Fitting a minibinder to an acetyltransferase

The surface in question combines an acidic loop, a few greasy side chains and a run of charged strands. It belongs to the ribosomal protein bS18-alanine N-acetyltransferase from Acidobacteriota, and the design covering it was a helical minibinder of 66 residues.

Target sequence: MLIRAARSEDIPAMQAIEKHAATAAHWTDSDYLKIFESPELQTDWRRIALVIEEDKLQGFLVAQTVGGEWEIENVAIAADARRRGLGTRLVGELLDMARAQGASAVFLEVRESNRAARALYEKWAFVESGRRRQYYREPEEDAVVFKFTFAS

Starting binder: MSFREKLEKLFETFFKILKAILKAFDRRRDFLDDEEDRKFQDQLRNLFKAFEERLKEIIEEEKAAQ

Modelled complex:
């Protein structure tokens, strides 16, 4: 089992995993291509993309950071690989990276109606910390903000 | 990339990063202090500076192509 940086060649497998992942954000082809584009601006903003694989790609996580703030943008685990703790390992790796770089917390947003995602993040020790009204489109929907706080 | 495409990509990147900064600021509302305000102002200042520098480069690239 290996967690590694995602590569653009992983996009077809990432899209296939996301298609059947209830907890994942639903991204366009363009969103996936943008993971690997060089930023046009010289700032402290960074994109982090991780995959977890055994014989084949089993899951992925995409996050961003700016000004010391860390946010998970998408997480998906292959339908046939669920209940094996792979999501926990991916999120754990991201949390370790964020802690090592001095973050006090990691954040994310999910649709209010996405009960599966909310339950999953609660299982991973994220706590609801806020809401953003009409954050999502098509359909319009509030977001629930979740926060993981590092101890001490 | 064409001049128009360079500008479109610049604005897309600018607004993506701006949105991330604004979301981070909104998360800190419950802990308002002068240090957090300064961090926010610095993030905005750095973003706008990067935008201006990249815009100048795109304009110069267009002039060089004529």
């Amino acid at each position: 089992m290996l967690i590694r940086a995602a590569r653009s060649e992983d996009i077809p497998a990432m899209q296939a995993i996301e298609k059947h992942a209830a907890t994942a954000a639903h991204w366009t082809d363009s969103d996936y291509l943008k993971i690997f584009e060089s930023p046009e601006l010289q700032t402290d903003w960074r994109r982090i993309a991780l995959v977890i694989e055994e014989d084949k790609l089993q899951g992925f996580l995409v996050a961003q950071t700016v000004g010391g703030e860390w946010e998970i943008e998408n997480v998906a685990i292959a339908a046939d690989a669920r209940r094996r703790g792979l999501g926990t390992r991916l999120v754990g790796e991201l949390l370790d990276m964020a802690r090592a770089q001095g973050a006090s917390a990691v954040f994310l947003e999910v649709r209010e109606s996405n009960r599966a995602a909310r339950a999953l993040y609660e299982k991973w020790a994220f706590v609801e910390s806020g809401r953003r009204r009409q954050y999502y489109r098509e359909p319009e929907e509030d977001a629930v903000v979740f926060k993981f706080t590092f101890a001490s | 990339m064409s001049f128009r495409e360079k500008l479109e990509k610049l604005f897309e990147t600018f607004f993506k990063i701006l949105k991330a900064i604004l979301k981070a600021f909104d998360r800190r509302r419950d802990f308002l202090d002068d240090e957090e305000d300064r961090k926010f102002q610095d993030q905005l200042r750095n973003l706008f500076k990067a935008f201006e520098e990249r815009l100048k480069e795109i304009i110069e690239e267009e002039k060089a192509a004529q």

The binder's first helix ran from the target loop carrying E40, L41 and W45, past V66, to the target's strand residues E69, E71, E109 and R132 and the nearby Y135. A short binder loop followed at that charged end, and the second helix came back toward the target's L41. All structures and binding effects here were computed, not measured, and may be mistaken. Each round started from the current lead, the best design so far.

Round 1. The replacements T13V and F14W, in the first helix, were predicted to be neutral for binding. Valine kept threonine's packing on the target's L41 and added P39, while tryptophan only grazed L41, as phenylalanine had. Binder I17 lost its hold on that leucine, so the contacts may simply have been traded. The lead stayed.

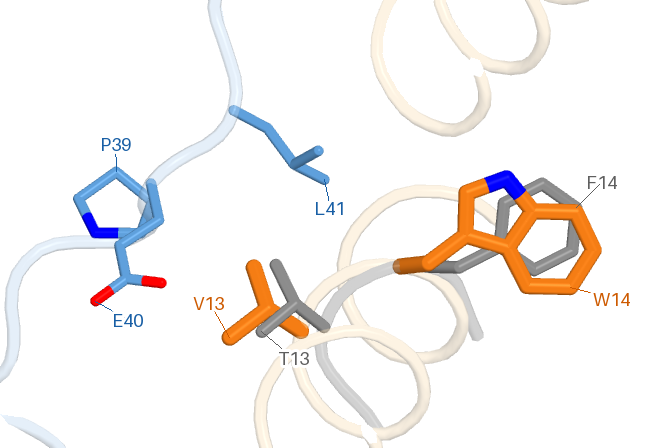
T13V and F14W beside target P39, E40 and L41, with old side chains gray, new ones orange and target residues blue. These views use one predicted model apiece and draw its polar contacts as dashes; the text goes by what most predictions agree on, which may be fewer bonds.

Round 2. With E53N, in the second helix, predicted engagement with the target remained steady. Neither glutamate nor asparagine made a lasting contact, which probably explains why removing the charge mattered so little. It was not kept.

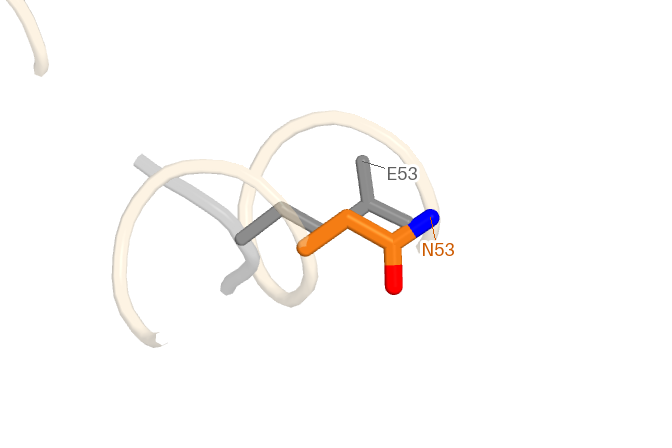
E53N, with no target residue close enough to be drawn.

Round 3. The complex bearing F14K and K23Y was predicted to be far looser than the lead's. Binder K23 had formed salt bridges with the target's E71 and E109, and hydrogen bonds with Y135 and the R132 backbone. Tyrosine cannot supply that positive charge, and lysine put a charge next to the target's greasy L41. Either could have hurt, and no reliable pose emerged to tell them apart.

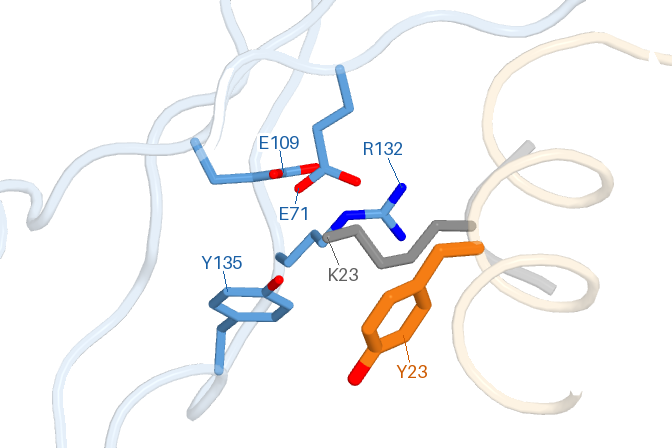
K23Y with target E71, E109, R132 and Y135.

Round 4. What K19M and K23D did, basically, was reduce predicted binding. Binder K19 had rested on the target's Y135, and aspartate at 23 would bring a negative charge toward the target's glutamates. Repulsion is a plausible cause, though the variant could not be placed with confidence and both residues had changed.

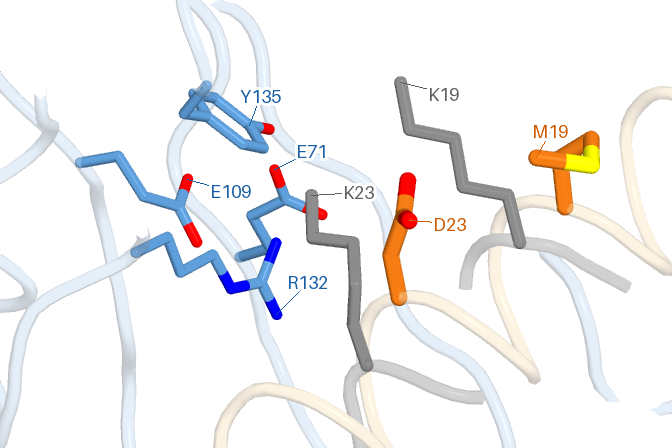
K23D and K19M with target E71, E109, R132 and Y135.

Round 5. Placed in the current lead, A24F and A50N left predicted binding about where it was. Alanine 24 had touched the target's E69, and phenylalanine spread onto V66, W70 and E71 too. Position 50 swapped packing on target L41 for a hydrogen bond to the Q42 backbone. But binder K9 and R27 lost salt bridges to target E40 and E69 respectively, perhaps cancelling the gains. Neither replacement was kept.

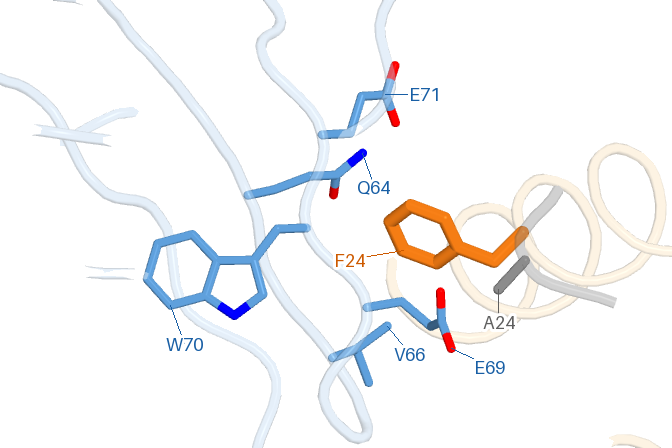
A24F with target Q64, V66, E69, W70 and E71.

Round 6. K23V, on its own, was predicted to be destabilizing for binding. Again there was no trustworthy pose. Valine is short and uncharged, so, like tyrosine and aspartate, it cannot pair with the target's E71 and E109. This round isolated position 23 and suggested that the lysine itself mattered.

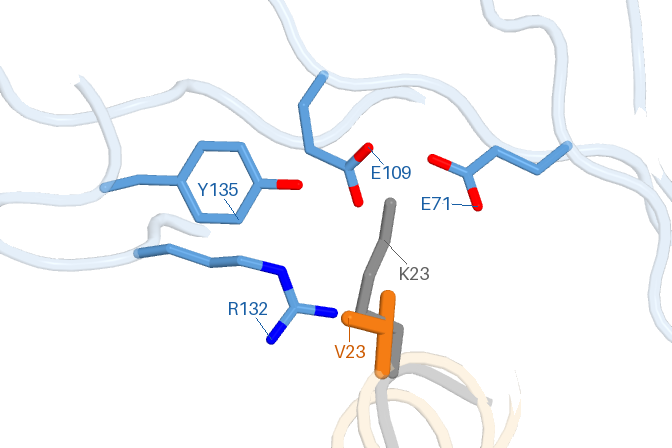
K23V with target E71, E109, R132 and Y135.

Round 7. With K16Q and Q43E, predicted engagement intensified, and the pair became part of the lead. Binder K16 had packed on the target's W45 while sitting close to the positive R47. Glutamine kept the packing without that repulsion. In the second helix, Q43 had only brushed target V66 and G67, whereas glutamate settled against G67, albeit near the negative D44. Charge relief at 16 is an appealing explanation, but neither replacement was tried alone.

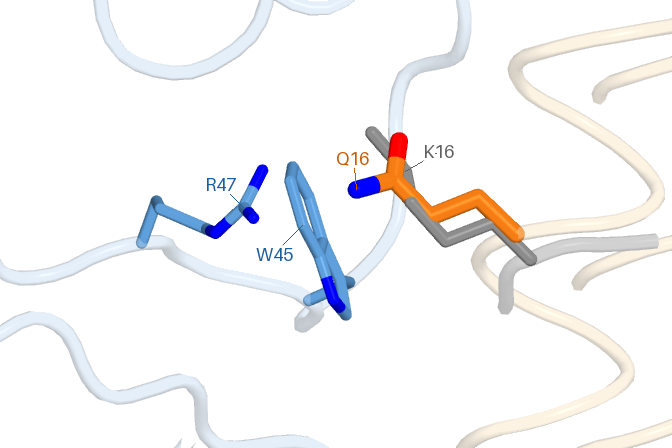
K16Q with target W45 and R47.

Round 8. The complex with F51L was predicted to be about as tight as the lead's. Both side chains, on the second helix, made only glancing contact with the target's L41, and binder T13 slipped off target E40. The lead was unchanged.

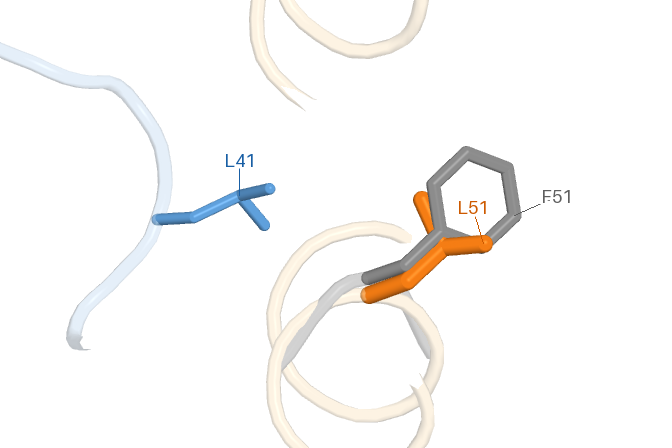
F51L with target L41.

Round 9. L47M reduced predicted binding. Leucine and methionine alike sat just at the edge of the target's L41 and T43, but elsewhere binder K9 and T13 stopped packing on target E40, and I17 on L41. The branched leucine may have helped hold the first helix in position from its place on the second.

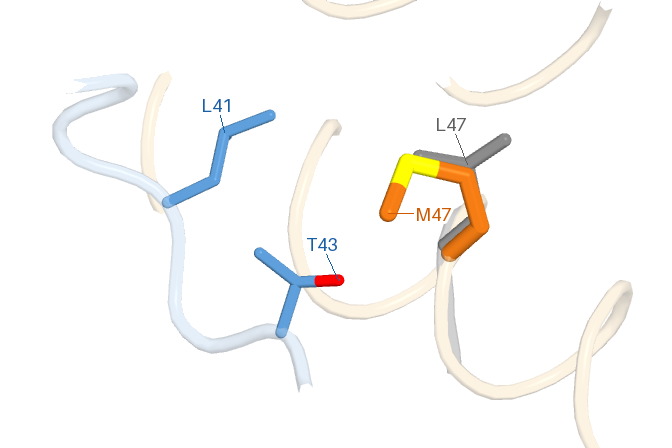
L47M with target L41 and T43.

Round 10. Q16E left modelled binding essentially where it was and was not adopted. Glutamate retained the packing on the target's W45 and added a salt bridge with R47. Exposed salt bridges often barely repay the cost of shedding water, which may be why this one brought no clear benefit.

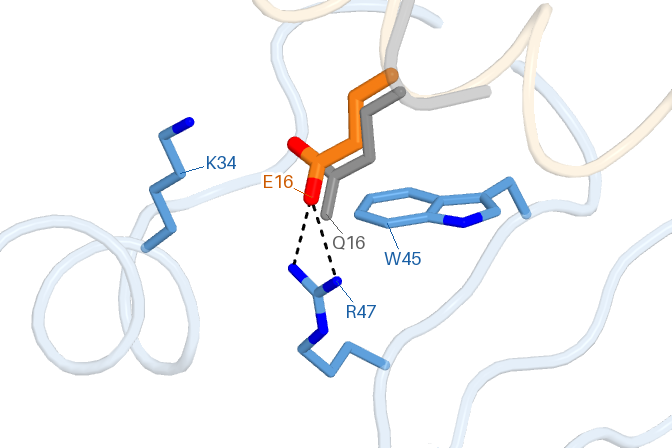
Q16E with target K34, W45 and R47.

Round 11. Together, K19G, A24R and E43L were predicted to be destabilizing. Glycine gave up a faint contact with the target's Y135, and leucine packed on G67 as glutamate had. Arginine reached target F107 and formed a salt bridge with E69, while binder R28 lost its own to that glutamate. Glycine may also have weakened the first helix, but the blame cannot be assigned.

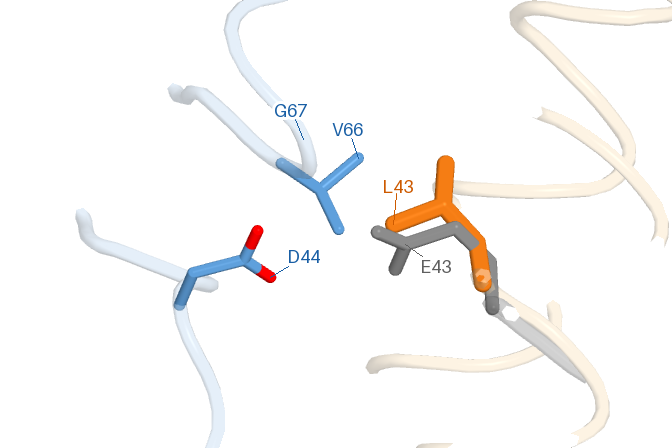
E43L with target D44, V66 and G67.

Round 12. With R28H, in the binder's loop, predicted engagement strengthened, giving a new lead. Arginine had packed and paired with the target's E69. Histidine lay against F107 instead, and binder K23 gained packing on target E71. A compact ring may suit this spot better than another long positive side chain next to binder R27.

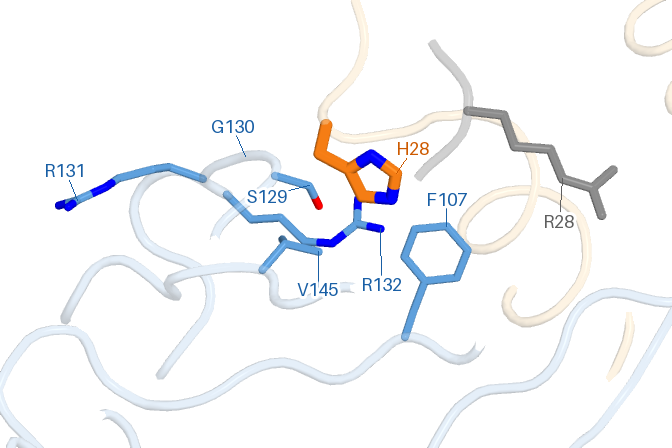
R28H, with the old binder laid onto the new pose, near target F107, R131 and R132.

Round 13. The complex bearing T13N was predicted to be tighter, and it took over as lead. Threonine had packed on the target's E40 and L41. Asparagine kept that packing, reached P39 and hydrogen-bonded to the backbone of E40 and L41, while binder K9 gained a salt bridge with target E37. An amide is well suited to a loop's exposed backbone, offering bonds that the valine of round 1 could not.

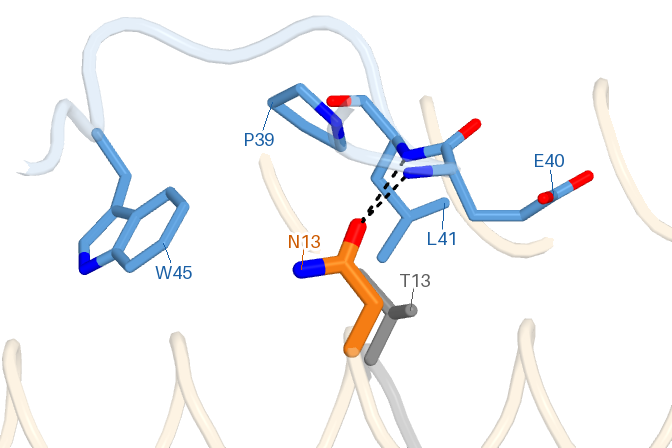
T13N with target P39, E40, L41 and W45.

Round 14. The net effect of E12K, R29K and L47A was to reduce predicted binding. Binder E12 had sat near the target's like-charged E37, yet lysine scarcely reached E37 or K34, and binder K9 lost its salt bridge to E37. Position 29 had no stable contact either way. Alanine at 47 withdrew from target L41, possibly removing the support suspected in round 9.

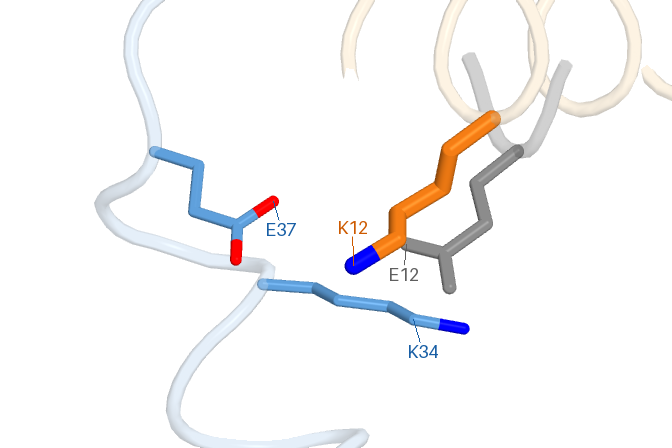
E12K with target K34 and E37.

Round 15. N13L, F14M and R27W shifted predicted binding sharply for the worse, leaving no dependable pose. Leucine could not reproduce asparagine's hydrogen bonds to the target loop, and methionine replaced a ring that by now packed on target L41. Tryptophan removed arginine's salt bridges with target E71 and E109. Both ends of the interface changed at once, so no single cause stood out.

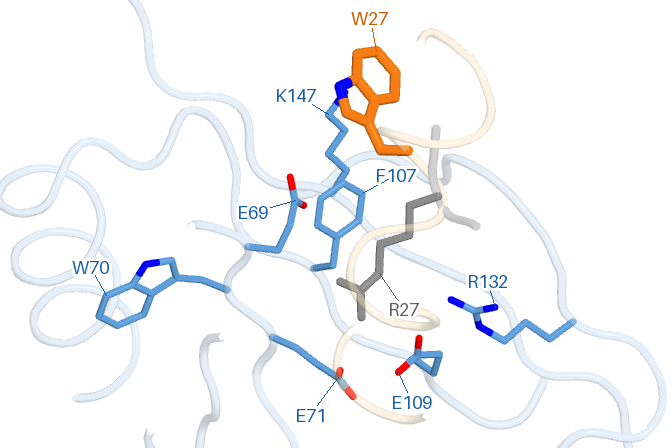
R27W, with the variant laid onto the earlier design's pose, near target E71, F107, E109 and R132.

Round 16. R29K alone was predicted to be neutral and was set aside. Neither residue at this loop position engaged the target consistently. That pointed to E12K, L47A or both as the likelier source of the loss in round 14.

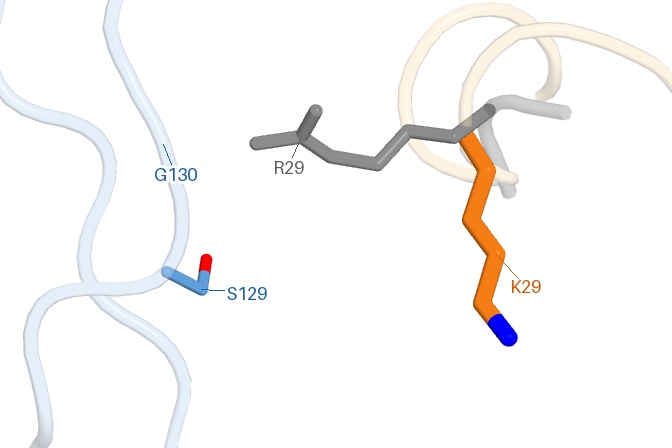
R29K with target S129 and G130.

Round 17. With L10A, L22Q and F51L, predicted engagement intensified, and all three were kept. Shrinking L10 gave up most of its packing on the target's E40 and L41, but binder L51 and R54 now packed on L41, and K9 on E40. Position 22 had no lasting target contact before or after. Since F51L had been neutral in an earlier lead, alanine may have made room for closer packing, though this was not tested separately.

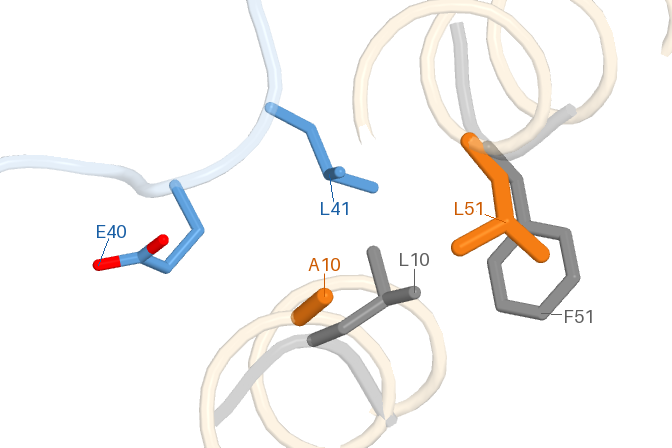
L10A and F51L with target E40 and L41.

That design was the overall best, predicted to bind far better than the start and with a confidently modelled interface. It carried L10A, T13N, K16Q, L22Q, R28H, Q43E and F51L.

Final binder: MSFREKLEKAFENFFQILKAIQKAFDRHRDFLDDEEDRKFQDELRNLFKALEERLKEIIEEEKAAQ

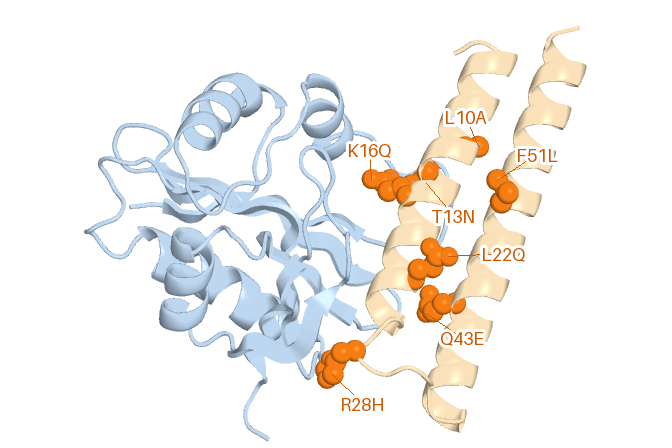
The final complex, with the target pale blue, the binder pale orange and side chains that differ from the start as orange spheres.

So what does this target want? At its acidic loop, the predictions favor asparagine at binder position 13, bonding to the backbone of target E40 and L41. Around that leucine they favor greasy side chains, here binder F14, I17 and L51, with leucine retained at 47. Binder K9 and R54 supply positive partners for target E37 and E40, while glutamine or glutamate at 16 suits the target's W45 and R47.

At the charged strands, the predictions favor lysine at binder position 23, facing target E71 and E109, with D26 pairing with target R132. Histidine was preferred to arginine at 28, although its contact with target F107 was not steady in the final model. The predictions argue against replacing K23, swapping L47 for methionine, or stripping the polar contacts from both ends together. They also caution against adding contacts for their own sake, since a larger ring at 24 and a new salt bridge at 16 came with no clear predicted gain.